Fitting a minibinder to an acyl carrier protein

This site on the acyl carrier protein from Pirellulaceae sets exposed hydrophobic side chains among acidic ones. A binder has to cover the greasy patch without stripping water from the nearby carboxylates and leaving them unpaired.

Target sequence: MQDREVFEWLREKISQTRRIRPENVRMESSLAEDLVPDSFELIELVCEIEKKFGFSINYDDFAEIQSVGDVVDFIQHHSAAR

Starting minibinder, 67 residues: MSRFESLANFLKRLIPVIRVSPSDLSFAQGEVAIVEQAADEGDDDSEEARDAFNLAFDTLMEIRRQQ

Backbone model:
């Protein structure tokens, strides 16, 4: 899946979960601070990413992710890394 | 799998990574059981399960921060 397609899927999921306008979801947006401050909703998003892309996010990976761009990079890295 | 089943599974993966005390383990497992109950009942809108998840997760993150 291309970087743009991953970002667009993620933007749609965040906007649906949080009732945020899609244009307010940007690569530099902070997930925990700006978009999804509720722990339940944040981890629910993490679980959806795991299902969509077929991998598991561990604590060390989770701790490194702050922005939407970090998530996109993480997904591409796992898709490429095999 | 139900909404809450995925979340309960995430908590269960997180607990061993953090290396909690026996009392904190017992606490976290109790909250996981509440989330699992909602999953078993198919109650994807359970506020009790949502509250249990947030309490367990936030407590585990606080414990990790202290380590």
């Amino acid at each position: 899946m291309q970087d743009r397609e991953v970002f667009e899927w993620l933007r749609e999921k965040i906007s649906q979960t949080r009732r945020i306008r899609p244009e307010n979801v940007r690569m530099e947006s902070s997930l925990a601070e700006d978009l999804v401050p509720d722990s339940f909703e944040l981890i629910e998003l993490v679980c959806e990413i795991e299902k969509k892309f077929g991998f598991s996010i561990n604590y060390d990976d989770f701790a490194e992710i702050q922005s939407v761009g970090d998530v996109v990079d993480f997904i591409q890295h796992h898709s490429a890394a095999r | 799998m139900s909404r809450f089943e995925s979340l309960a599974n995430f908590l269960k993966r997180l607990i061993p990574v953090i290396r909690v005390s026996p009392s904190d383990l017992s606490f976290a497992q109790g909250e996981v059981a509440i989330v699992e109950q909602a999953a078993d009942e198919g109650d994807d809108d359970s506020e009790e399960a949502r509250d249990a998840f947030n309490l367990a997760f936030d407590t585990l993150m606080e414990i990790r921060r202290q380590q």

All structures and binding effects here came from modelling, and none was measured. Each step was made on the baseline, the best design up to that point. Residues belong to the binder unless labelled as the target's.

Step 1 made the swaps F4G and R13N in helix 1, where F4 lay against target F40 and R13 formed a salt bridge with target E50. The predicted call was that binding went sharply down. No reliable pose emerged. Losing a ring and a charge pair could explain this, as could glycine's poor fit to a helix.

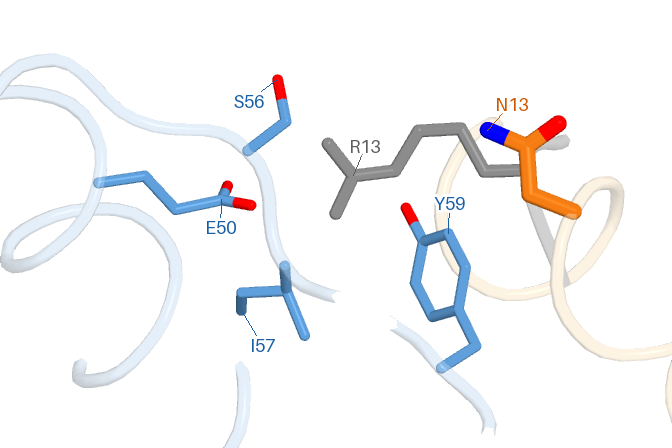
R13N near target E50, S56, I57 and Y59, with the old side chain gray, the new one orange and target residues blue. The close-ups each come from a single predicted structure, whose polar contacts are dashed; the text counts only contacts that most of the models share.

Step 2 combined R13Q, again at the partner of target E50, with F57D in helix 3, where F57 covered target S39, I43 and F62. Following these swaps, the design was predicted to bind far less tightly. Its placement was uncertain, but aspartate would plausibly suit neither the hydrophobic patch nor its acidic surroundings.

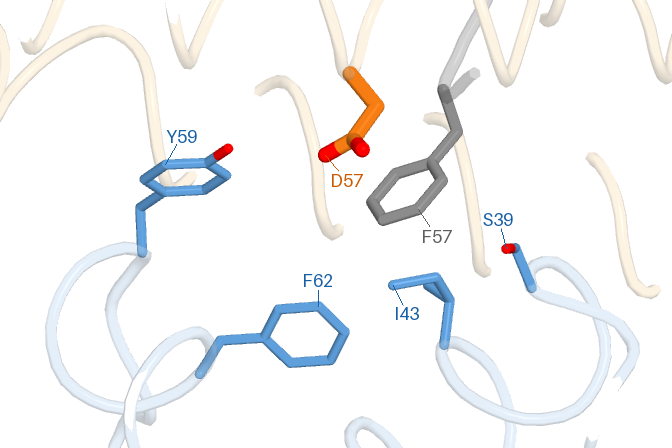
F57D with target S39, I43, Y59 and F62.

Step 3 tried R3V and R50Y. Both arginines touched target F40, with R3 bridging to target E44 and R50, in helix 3, to target D38 and E41. For this variant, expected binding was much weaker than the baseline's. The model found no convincing pose, perhaps because those acids had lost their positive partners.

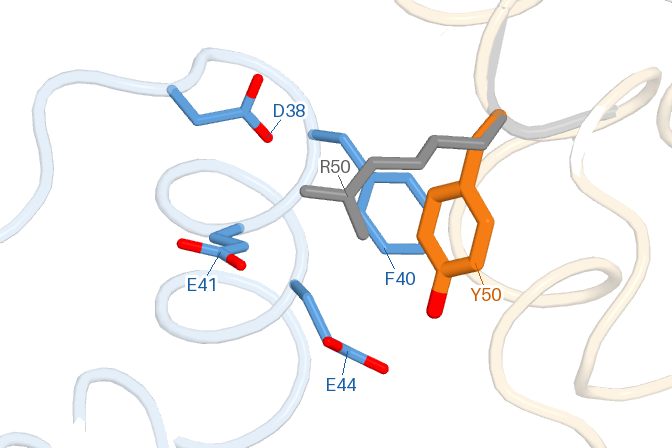
R50Y laid onto the baseline's pose, with target D38, F40, E41 and E44.

Step 4 paired R3P with F10I in helix 1. R3 had met target F40 and E44, and F10 had rested on target I43. Modelled with the target, the variant seemed a weaker binder. Its contacts could not be assigned. Proline cannot form a salt bridge and isoleucine reaches less far than phenylalanine, so either might have contributed.

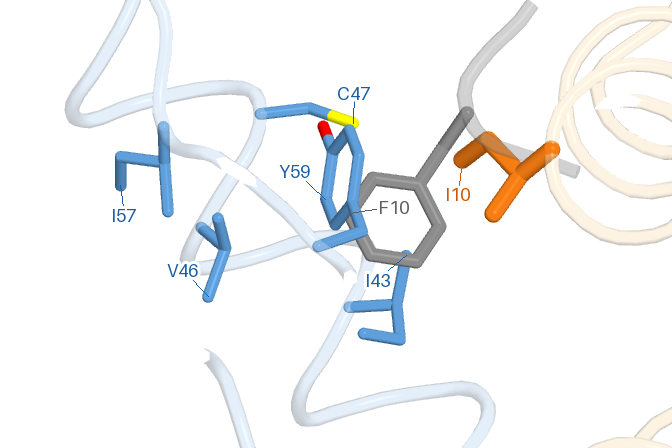
F10I with target I43, V46, C47, I57 and Y59.

Step 5 put F10I with R13A, changing the residues that met target I43 and E50. In predicted binding, the variant underperformed the baseline. It gave no dependable pose, and the two shorter side chains may have left this stretch of helix 1 with too little grip.

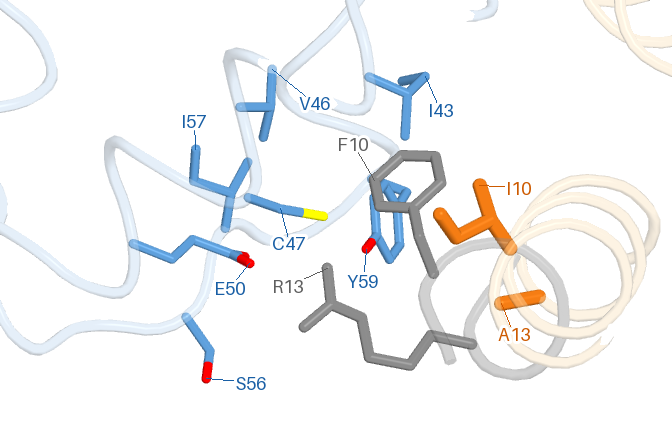
F10I and R13A with target residues including I43, V46 and E50.

Step 6 made F10I, N54S and F57L. Both rings had touched target I43, F57 also reached target S39 and F62, and N54 hydrogen-bonded to target D38 and the backbone of target F40. The computed call was a steep drop in binding. With no trustworthy pose, lost packing could not be separated from lost hydrogen bonds.

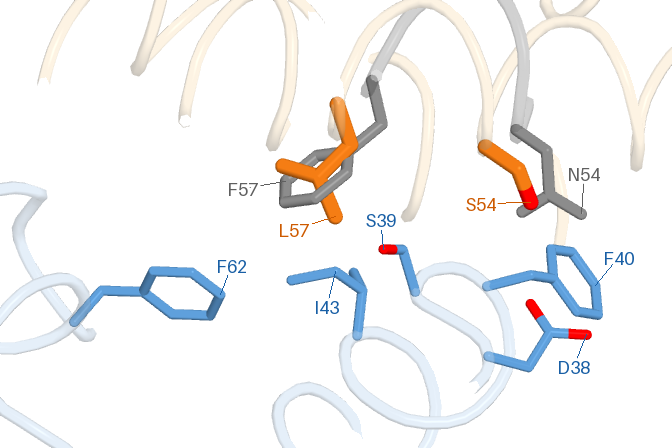
F57L and N54S with target D38, S39, F40, I43 and F62.

Step 7 introduced R13K, R50Y and R64I. R13 had paired with target E50, R50 had paired with target D38 and E41, and R64, late in helix 3, had leaned on target Y59. After these swaps, the binder was expected to hold much less tightly. The pose was unresolved. Both variants carrying R50Y had fared badly, suggesting that this charge mattered, though neither isolated it.

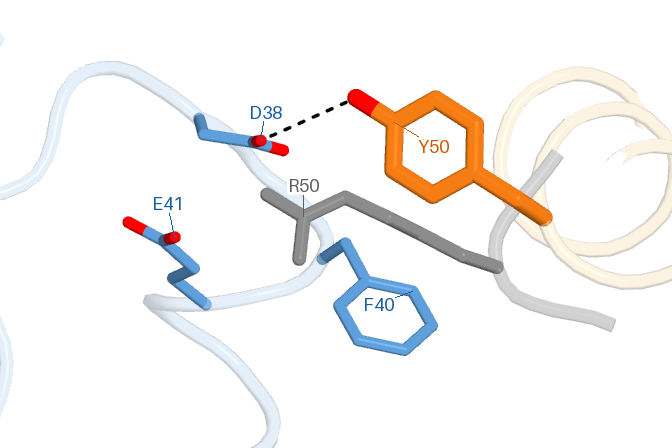
R50Y with target D38, F40 and E41.

Step 8 made S6D, L7M and F10Y along helix 1. S6 had touched target C47, L7 had spanned target F40, I43 and E44, and F10 had met target I43. Binding for this variant was expected to be stronger than the baseline's, and all three swaps were carried forward. D6 formed a salt bridge with target K51, M7 kept leucine's partners, and Y10 reached target C47 as well as I43. Elsewhere, R50 settled against target E41, while L14 and V17 left target Y59. The new charge pair and broader ring contact may both have helped.

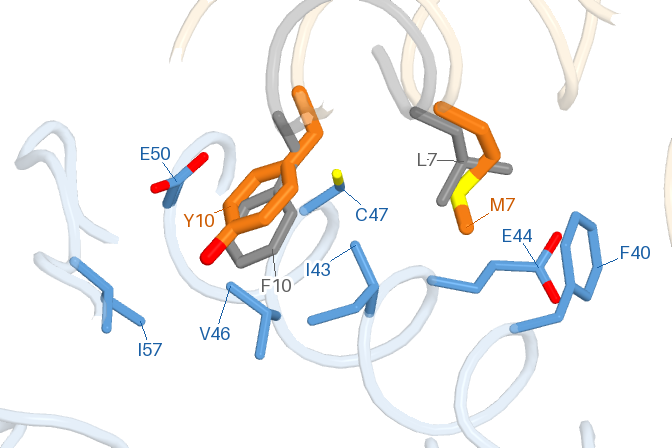
L7M and F10Y with target residues including F40, I43, E44 and C47.

Step 9 combined M7K with D51A and L60Y in helix 3. M7 had lain across target F40, I43 and E44, while the other two had no lasting target contact. In the modelled complex, this looked like a far weaker binder. No pose was secure, so contacts offered no explanation.

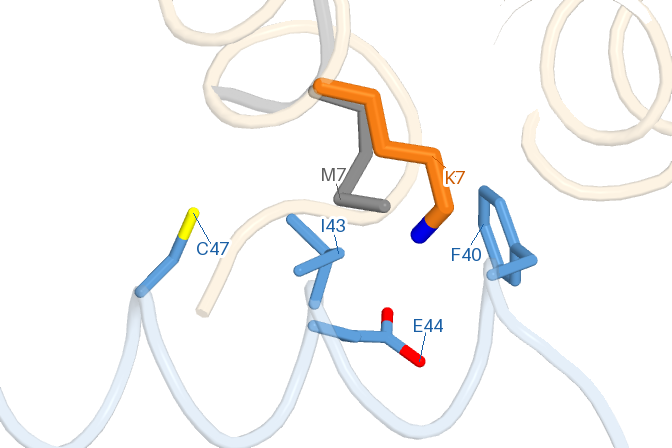
M7K laid onto the baseline's pose, with target F40, I43, E44 and C47.

Step 10 tried R13K and F53L. R13 had bridged to target E50, and F53, in helix 3, had covered target F40 and I43. The variant's computed binding fell far short of the baseline's, and its pose was uncertain. Lysine keeps the charge but not arginine's broad hydrogen-bonding group, and leucine offers less surface than a ring, so either swap could have cost something.

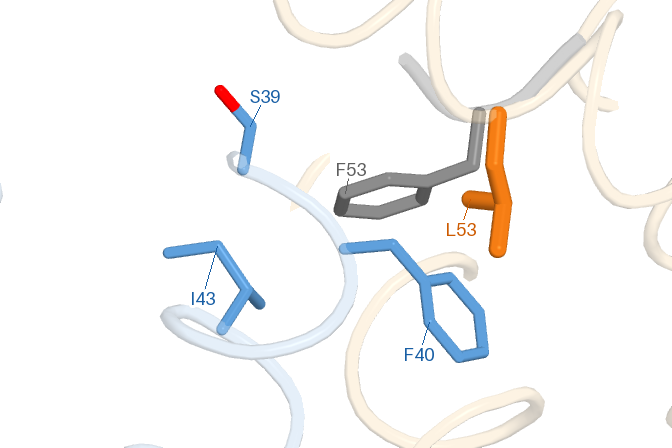
F53L laid onto the baseline's pose, with target S39, F40 and I43.

Step 11 made F53V and F57L. The rings had shared target I43, with F53 also on target F40 and F57 on target S39. The predicted call was roughly flat, and the baseline stayed. V53 kept only target F40 and L57 only target S39, and R50 stopped packing against target E41. However, L11 reached target I43 and Y10 gained target V46 and E50, so helix 1 may have compensated. This tolerance cast more suspicion on R13K in step 10.

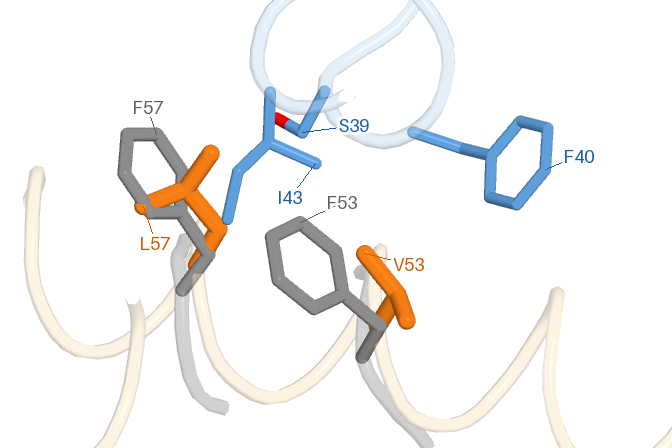
F57L and F53V with target S39, F40 and I43.

Step 12 paired F4L with M7K. Both old residues had touched target F40, and M7 also met target I43 and E44. Following these swaps, the design was predicted to bind more tightly, and it became the baseline. L4 stayed on target F40, while K7 lay along target F40 and E44 and formed a salt bridge with the latter. R13 gained a hydrogen bond to the backbone of target I57 and F53 reached target S39, though R3 left target F40 and Y10 left target C47. Lysine plausibly suited this boundary, offering a greasy stem and a charged tip. Its presence in step 9 suggested that the accompanying swaps mattered.

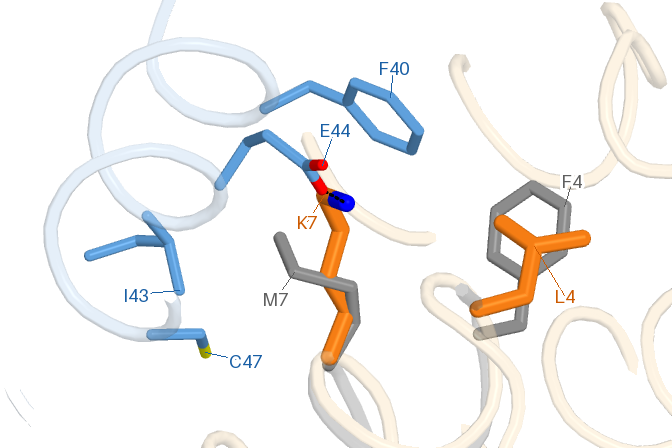
M7K and F4L with target F40, I43, E44 and C47.

Step 13 made R19P in a loop, E31Q in helix 2 and D51A in helix 3, none at a position in steady contact with the target. Expected binding was about on par with the baseline's, and the swaps were not kept. The new residues also stayed clear of the target, probably explaining the lack of effect.

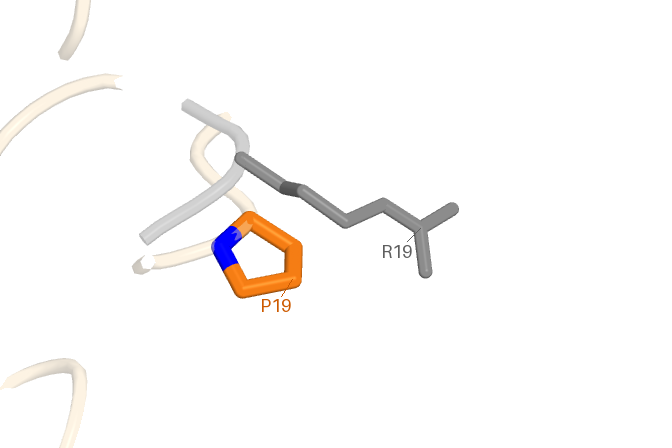
R19P, with no target residue near enough to draw.

Step 14 introduced D6Y, K7F and Y10P. D6 and K7 had bridged to target K51 and E44, respectively, while Y10 touched target I43 and V46 and hydrogen-bonded to the backbone of target I57. Modelled in complex, the variant appeared a much weaker binder. It had no reliable pose. Removing two charge pairs and putting proline inside a helix were both plausible causes.

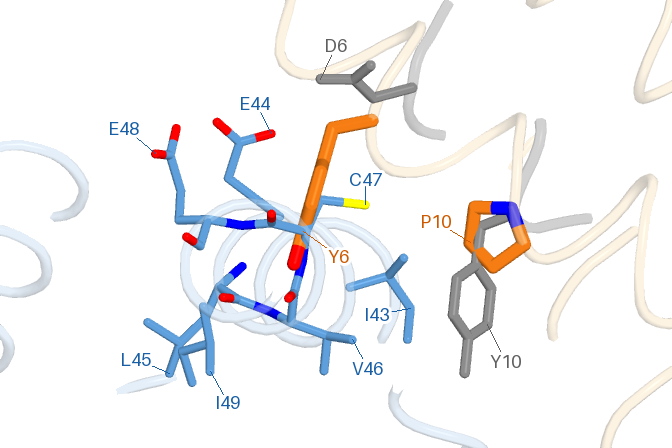
Y10P and D6Y laid onto the baseline's pose, with target residues including I43, E44, V46 and C47.

Step 15 tried L4F and V32I. L4 had touched target F40, and V32, in helix 2, had no regular target partner. The variant's predicted binding underperformed the baseline's. F4 still met target F40 and I32 stayed off the interface, while R3 gained target F40 and a bridge to target E41, and K7 reached target I43. These added contacts did not explain the decline. Together with step 12, the result hinted at a preference for leucine at position 4, although V32I could not be excluded.

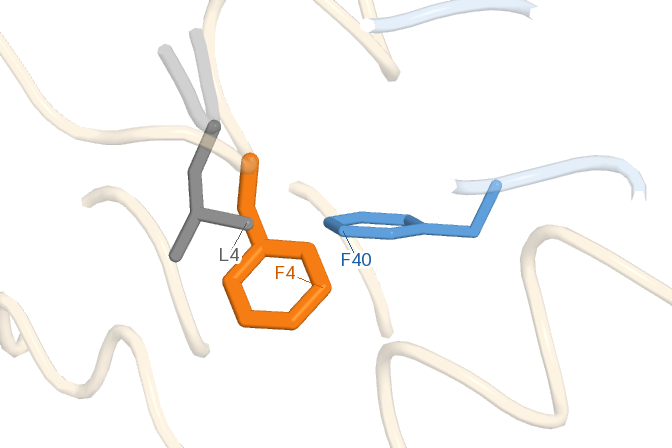
L4F with target F40.

Step 16 made L60Y and R64A in helix 3. L60 had no stable target contact, and R64 in this baseline bridged to target D60. The computed call was that binding went up, and both swaps were kept. A64 sat against target Y59, while Y60 found no steady partner. A small, helix-favoring alanine may have let this end fit more closely, but the contacts did not establish which swap outweighed the lost bridge.

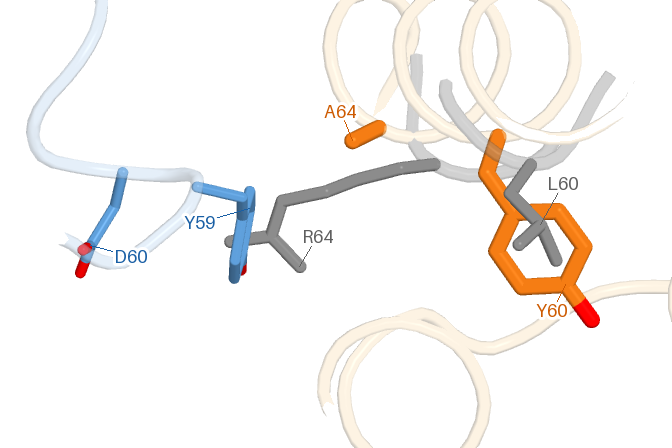
R64A and L60Y with target Y59 and D60.

Step 17 combined K7Y with the loop swap I18Y. K7 had spanned target F40, I43 and E44, bridging to the glutamate, and I18 had touched target Y59. With these swaps, the binder was predicted to hold far less tightly, so the baseline stood. No credible pose emerged. The lost charge or crowding by either ring might have been responsible.

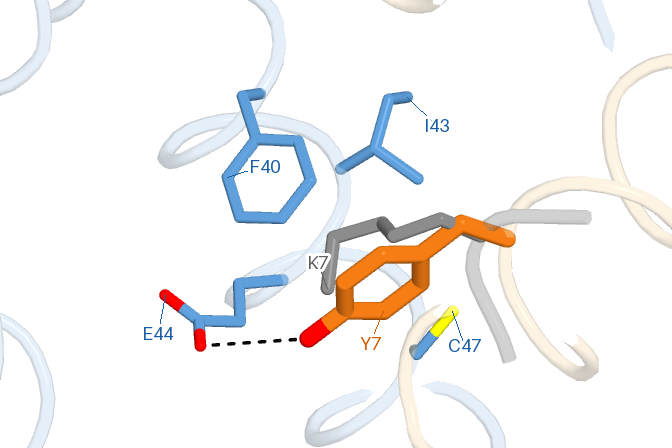
K7Y with target F40, I43, E44 and C47.

The best design came from step 16 and carried F4L, S6D, L7K, F10Y, L60Y and R64A relative to the start. It was predicted to bind far better than the starting design, with a confidently modelled interface.

Final sequence: MSRLEDKANYLKRLIPVIRVSPSDLSFAQGEVAIVEQAADEGDDDSEEARDAFNLAFDTYMEIARQQ

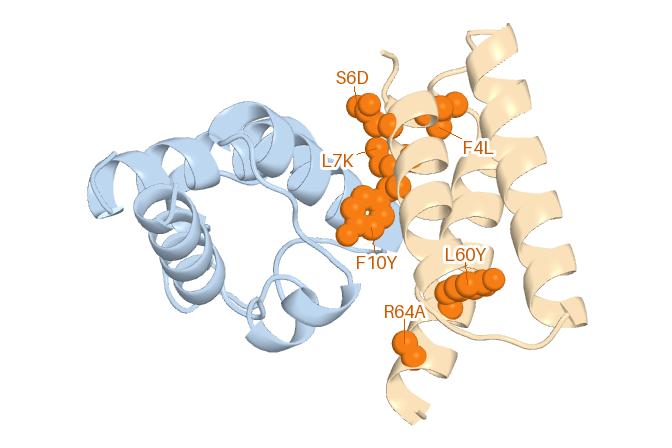
The final complex, with the target pale blue, the binder pale orange and side chains that differ from the start as orange spheres.

The predictions favored hydrophobic cover from helices 1 and 3 over target F40, I43 and F62, supplied by L4, Y10, F53, F57 and the stem of K7. Tyrosine at position 10 also offered a hydrogen bond to the target's backbone, and smaller hydrophobic residues at 53 and 57 were tolerated as a pair. Nonpolar L14, V17, I18, M61 and A64 gathered around target Y59.

Around that core, the predictions favored matched charges: R3 and K7 for target E44, R13 for target E50, R50 for target D38 and E41, and acidic D6 for target K51. Polar N54 and D58 hydrogen-bonded to target D38 and S39, respectively. The models disfavored variants that replaced R3, R13 or R50, or that put isoleucine or proline at 10, an aromatic ring at 7, or aspartate at 57. Because every step changed several residues, these preferences remained inferences from combinations.